User: The target is an alkylhydroperoxidase from Desulfovibrionaceae: MFLMRTADPESLAPAFPTSSQADPGNGVSLMRRILSASPNLLERIAGLIGHYAHHRTLSPELIAAVNYTVAASRGNTCCEAYNAGRLSRMGMSDDDLAHLVSDDPASPLSPADAALLSFVRRTVDSPDGVTAEDIARLRGLGLDDADIMDATYLGANMLAATVLCKAFYRDEAGRA

The starting nanobody, numbered sequentially like the target, is: EVQLVESGGGLVQAGGSLRLSCVASGIDIELYLIAWYRQPPGNERDWVATIAVDTIEYADSVKGRFTVSRDNAKNTLYLQMNSLEPEDTATYYCWDYDNIIWGQGTLVTVSS

Backbone model:
């Protein structure tokens, strides 16, 4: 259940004739449903999601993998489940999801994507540990600085999403 | 279940106009990120436009000629295509970002 009103009844109620039958995150990110308590903020965040949705360099698989793995590392079960679902619909098996670690030879990601994922995960955990050698390695795989920044920001954004999910959503047992 | 159904495609002369529709069921289109893509014959799908809540973005190749709009009461997304050229010939698809679901597509043919 949501601890705050998730949407303006006038703006959403007529448009959600069947949404009450599903889980609170069904078909749409739980994050966007939480943000609907502030329509203006939701609008700005929706634009950011659009930037990633048609990104020229970062693959949809990598984007979902960054979100999935960072959410999992932070105990953000709602974002973890949402992104696991997206990865599965992209064709990843449960074994593929288990192998989404950059150094795992069984990784379903390309070598460049796996390296970028590993970099983002390390950077989110220990940003002070980033080195010029890290950046040079990623550039050597064909990534430019904008690509590296976009991927890293995506990981950092999942930390912010984790705060909001844990603060404002509870499962049926009353846990975040 | 989530379904997207495109319609409104057809044959049109260069310089003409068409309006495509994407009717959604099983989702509320207002909160979802929905996009238009097109696949020219023998080519990969190209991004055309995205609507996310009220933020709309267009590919450079269609800016100023194509307009996206949404009718929330009908749960329908529209693509108004003006000043059509032969290179706009493609099968046009709507796409649900969240569920990774494509419509069946509607063919647009622009003759010279």

Advisor: All structures and effects described here come from computation, not from experiment.

User: What does D28→E/T55→V do to the binder? D28 in CDR1 touches target A15, while T55 in CDR2 meets target G47 and hydrogen-bonds to the E43 backbone.

Advisor: The calculation shows no real change, so the starting design remains the parent. E28 only grazes target E10. V55 loses the hydrogen bond but rests against target E43 and G47, which may compensate.

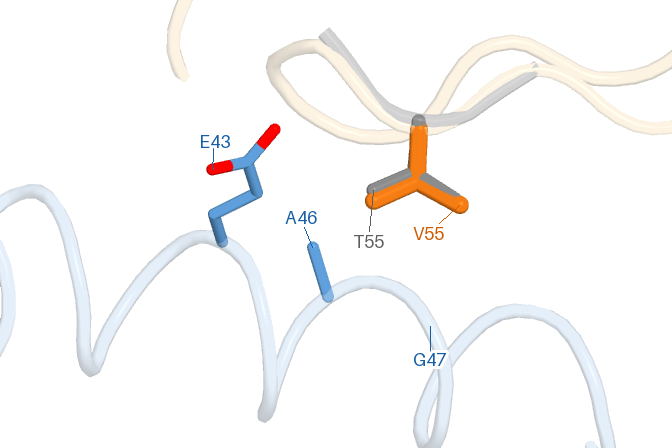
T55→V beside target E43, A46 and G47, with the old side chain gray, the new one orange and the target's residues blue. In every panel, a dashed line is a polar contact in that particular model; the text counts only contacts that most of the models share.

User: And L31→V/Y32→D/E57→D? L31 contacts target L12, F16 and R32, Y32 hydrogen-bonds to the target's N26–V28 backbone, and E57 to target H54.

Advisor: The predicted effect is neutral, and the parent stays. D32 has no stable contact, while V31 and D57 merely brush target R32 and H54, respectively. The contacts do not explain why these losses are tolerated.

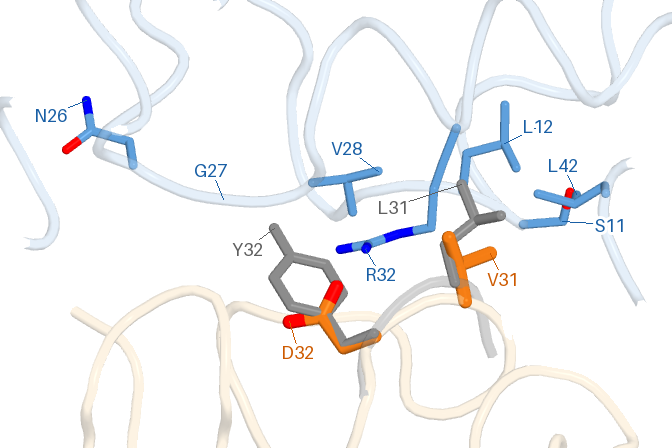
L31→V/Y32→D with target L12, N26, G27, V28 and R32.

User: What about T55→V/E57→M, replacing the hydrogen-bond partners of target E43 and H54?

Advisor: The modelled interface improves, and this variant becomes the parent. In a shifted pose, V55 lies against target E43 and G47, M57 covers target G50, and binder T50 gains a hydrogen bond to target H54. Repulsion between binder D54 and target E43 also disappears. Nonpolar side chains plausibly suit the helix surface that these glycines leave open.

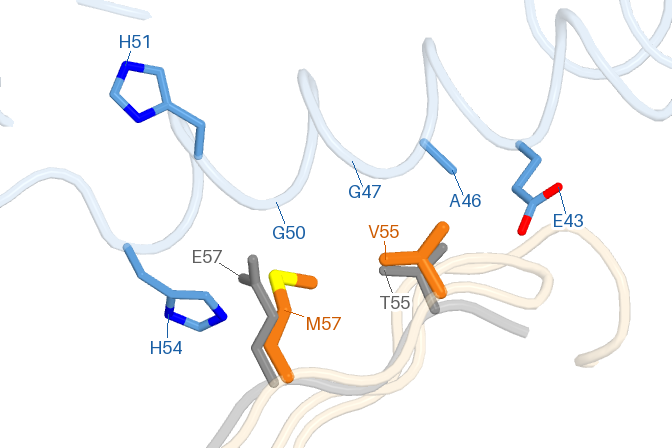
T55→V/E57→M with target E43, G47, G50 and H54.

User: How does L33→Q/N99→I fare? L33 touches target I49, and the backbone of N99 in CDR3 hydrogen-bonds to target R89.

Advisor: It is strongly disfavored by the calculation and is dropped. I99 keeps that bond and reaches target P24, but Q33 hardly engages the target, the pose moves, and binder A52 leaves target A46. A polar amide may be a poor neighbor for target I49, though neither substitution is tested alone.

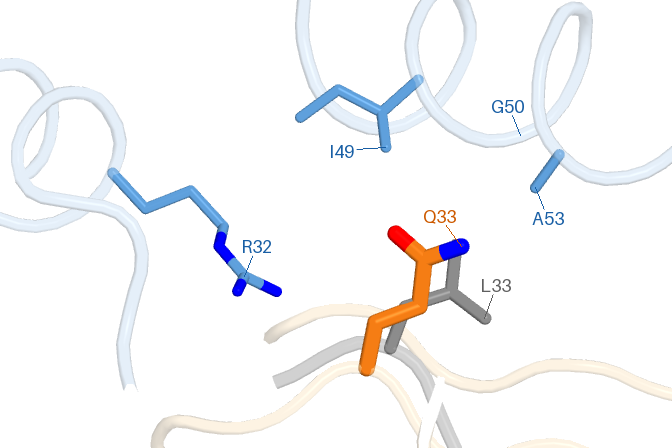
L33→Q with target R32, I49, G50 and A53.

User: What happens with D28→E/A52→I? D28 now touches target L12, and A52 in CDR2 touches target A46.

Advisor: This variant is expected to be a stronger binder, and both substitutions carry forward. The pose adjusts, E28 meets target F16, and I52 spans target R32, A46 and I49. The larger hydrophobic side chain probably fills space that alanine leaves empty, but its contribution is not isolated.

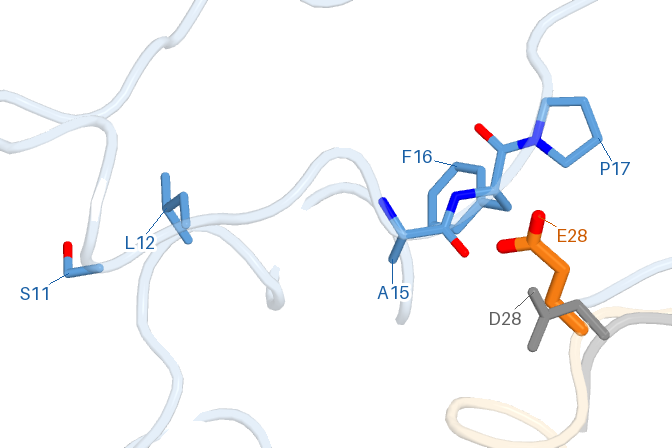
D28→E with target L12, A15 and F16.

User: And D54→G/I100→V? D54 grazes target E43, while I100 in CDR3 sits against target R86, R89 and M90.

Advisor: The modelled interface is about as good as before, so the parent is kept. G54 remains marginal, and V100 retains target R86 and R89 but not M90, suggesting that a slightly smaller side chain suffices.

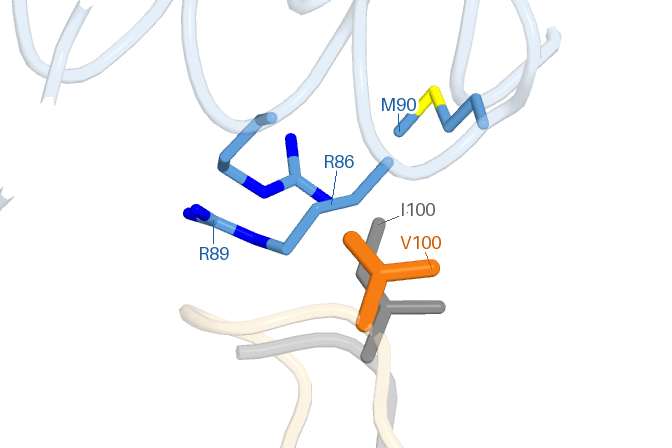
I100→V with target R86, R89 and M90.

User: What of L31→I/Y32→F/D54→Q? L31 touches target F16 and bonds through its backbone to target R32, Y32 lies on target G27 and V28, and D54 skims target E43.

Advisor: The calculation has no preference, and the parent stands. I31 keeps the backbone bond and contacts target R32 and R33, while Q54 stays peripheral. F32 preserves the ring's contacts, so the tyrosine hydroxyl seems dispensable.

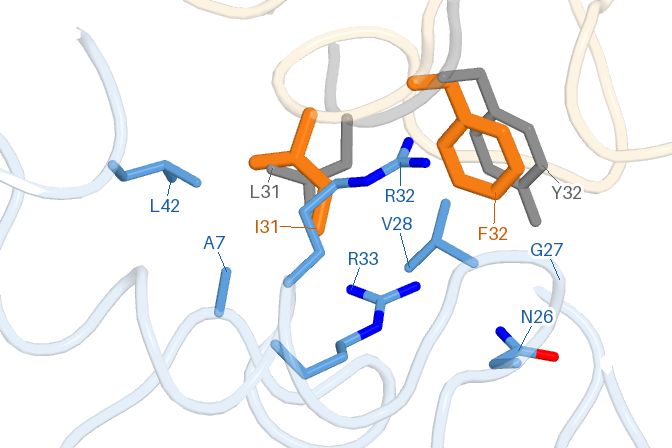
L31→I/Y32→F with target G27, V28, R32 and R33.

User: How about N99→D/I100→V, where N99 bonds to target R89 and I100 contacts target R86, R89 and M90?

Advisor: Predicted binding is essentially unchanged, and neither substitution is adopted. All those contacts persist. Position 99 bonds through its backbone, which probably explains its tolerance of a new charge.

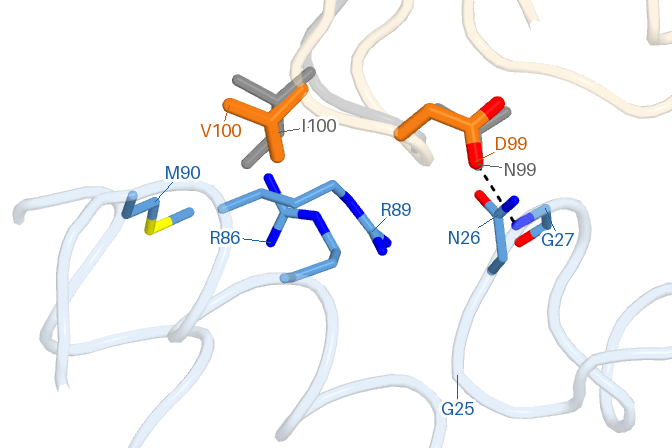
N99→D/I100→V with target N26, R86, R89 and M90.

User: What follows from T50→N/V53→Q/Y97→N? T50 hydrogen-bonds to target H54, V53 touches target L42 and A46, and Y97 lies against target A53 and R86, also hydrogen-bonding to that arginine.

Advisor: The modelled interface deteriorates sharply, so the parent remains. The pose shifts, N50 scarcely reaches target H54, Q53 keeps only target L42, and N97 retains just its backbone bond to target R86. The amides likely cannot replace the lost branched and aromatic packing, though the blame cannot be apportioned.

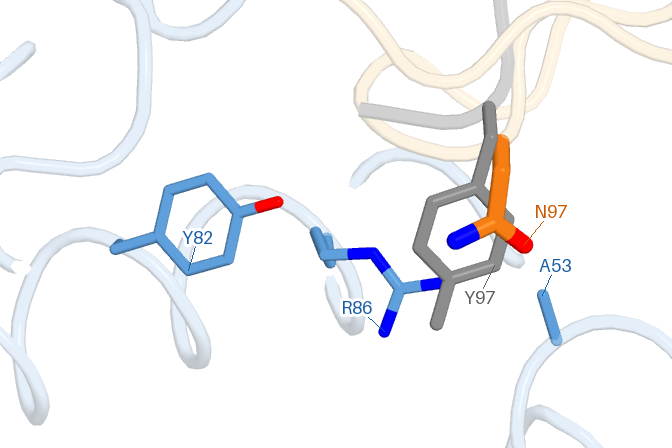
Y97→N with target A53, Y82 and R86.

User: And L31→G/T50→L/I52→G? L31 engages target F16 and R32, T50 target H54, and I52 target R32, A46 and I49.

Advisor: The predicted effect is strongly negative, and the variant is discarded. In an altered pose, G31 and L50 make only glancing contacts and G52 has no stable one. Binder V53 also loses target L42 and A46. Removing two hydrophobic side chains may unseat the binder, and leucine may fit poorly at 50.

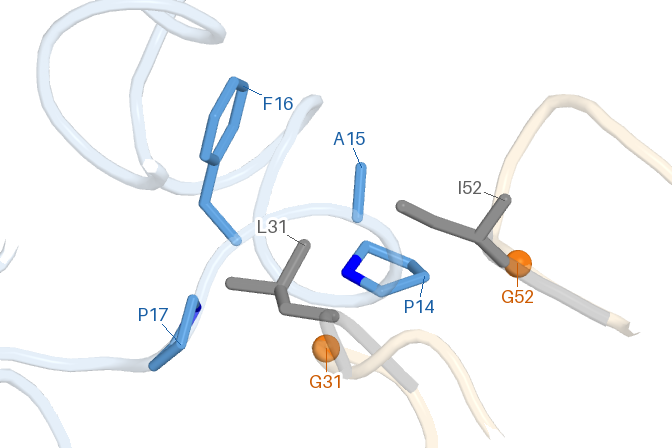
L31→G/I52→G with target P14, A15, F16 and P17, the old binder overlaid on the new pose.

User: What about T50→M/V53→I/I100→L? T50 bonds to target H54, V53 meets target L42 and A46, and I100 meets target R86, R89 and M90.

Advisor: A weaker binder is expected, so the parent stays. M50 touches target G50 and H54 without the hydrogen bond, I53 loses target A46, and L100 loses target R86. Shape appears to matter here, beyond hydrophobicity.

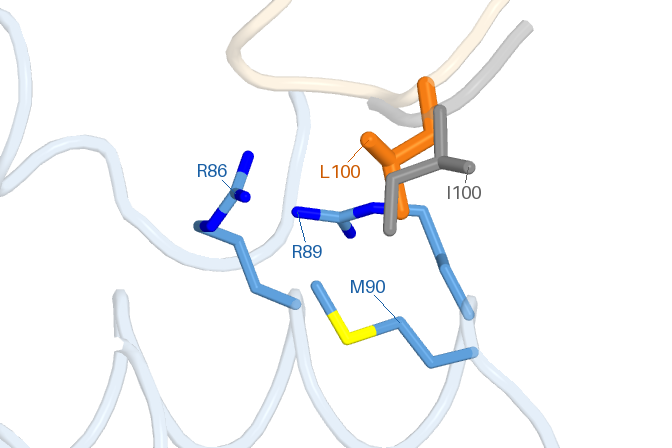
I100→L with target R86, R89 and M90.

User: How does E28→Q/T50→I compare? E28 rests on target F16, and T50 bonds to target H54.

Advisor: It comes out level in the calculation and is not kept. Q28 hydrogen-bonds to the target backbone at P9 and L12, while I50 contacts target A53 and H54. Isoleucine, beta-branched like threonine, may fit well enough without the hydrogen bond, or Q28 may offset a loss.

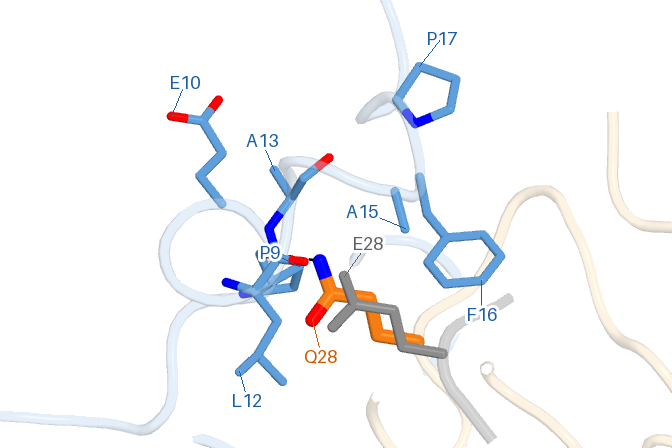
E28→Q with target P9, L12 and F16.

User: And I34→M/D54→G/N99→D? I34 in CDR1 has no stable target contact, D54 skims target E43, and N99 bonds to target R89.

Advisor: The calculation favors this variant, which becomes the parent. The three positions keep their previous roles, and binder I52 even loses target I49, so the contacts do not explain the gain. Removing an acid near target E43 and adding one near R89 could help electrostatically, although each appears earlier in a neutral variant.

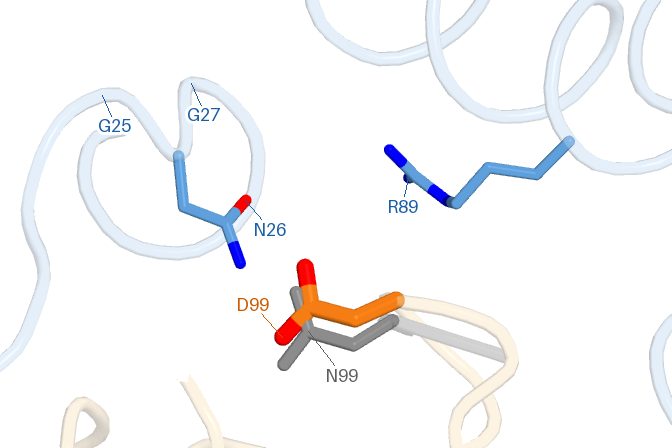
N99→D with target G25, N26, G27 and R89.

User: What does T50→Y/V55→I do? T50 bonds to target H54, and V55 now lies against target A46 and G47.

Advisor: Its predicted effect is negative, leaving the parent in place. I55 adds target E43, and Y50 touches target G50 and H54. Binder W47 takes over the hydrogen bond to that histidine, but binder M57 loses target G50, perhaps crowded out by the bulky ring.

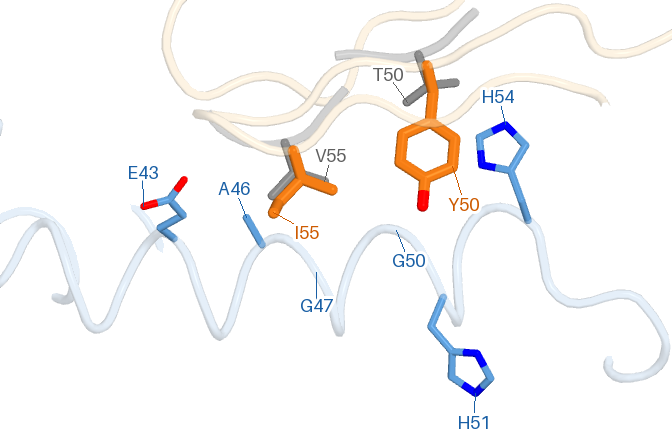
T50→Y/V55→I with target E43, A46, G47, G50 and H54.

User: And Y32→V/L33→I? Y32 now only brushes target N26 and R32, while L33 contacts target I49.

Advisor: The modelled interface deteriorates, and the parent is retained. The pose shifts, V32 meets target V28, and I33 contacts target R32 instead of I49. Binder I52 regains target I49, but V55 loses target G47. Leucine's shape may suit position 33, though the change at 32 could also be responsible.

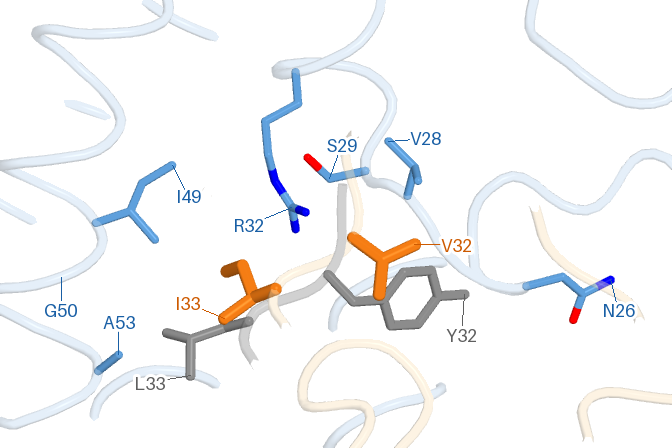
Y32→V/L33→I with target N26, V28, R32 and I49.

User: Which design is best overall, and what does this target want from a binder?

Advisor: The best carries D28→E/I34→M/A52→I/D54→G/T55→V/E57→M/N99→D. Its interface is confidently modelled, and it is expected to be a much stronger binder than the start.

Its sequence is: EVQLVESGGGLVQAGGSLRLSCVASGIEIELYLMAWYRQPPGNERDWVATIIVGVIMYADSVKGRFTVSRDNAKNTLYLQMNSLEPEDTATYYCWDYDDIIWGQGTLVTVSS

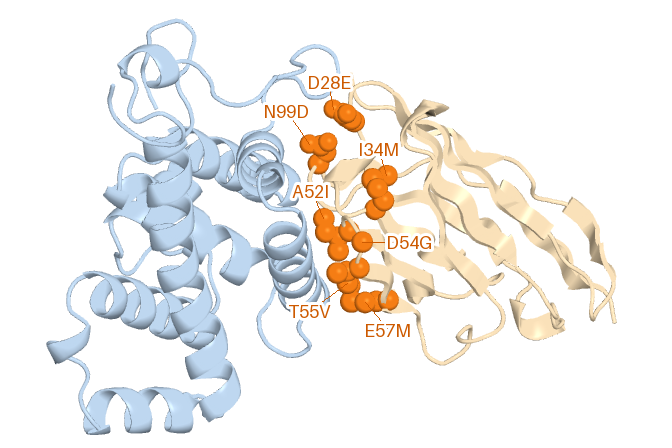
The whole final complex, with the target pale blue, the binder pale orange and side chains that differ from the start as orange spheres.

The predictions favor a nonpolar binder surface along the target helix from L42 to H54: L33 on target I49, I52 and V53 around target A46, and V55 and M57 over target G47 and G50. Facing target H54, they prefer a compact, beta-branched residue at binder position 50, with threonine adding a hydrogen bond.

In CDR3, the favored design places aromatic Y97 against target A53 and R86, and isoleucine at 100 against R86, R89 and M90, with valine tolerated. Binder D98, never varied, forms a salt bridge with target R32. Binder positions 31 and 99 bond through their backbones and, like 28 and 54, accept several side chains.

The predictions argue against polar amides at binder positions 33, 53 and 97, glycines at 31 and 52, and asparagine, leucine, methionine or tyrosine at 50, although each warning rests on variants with several substitutions.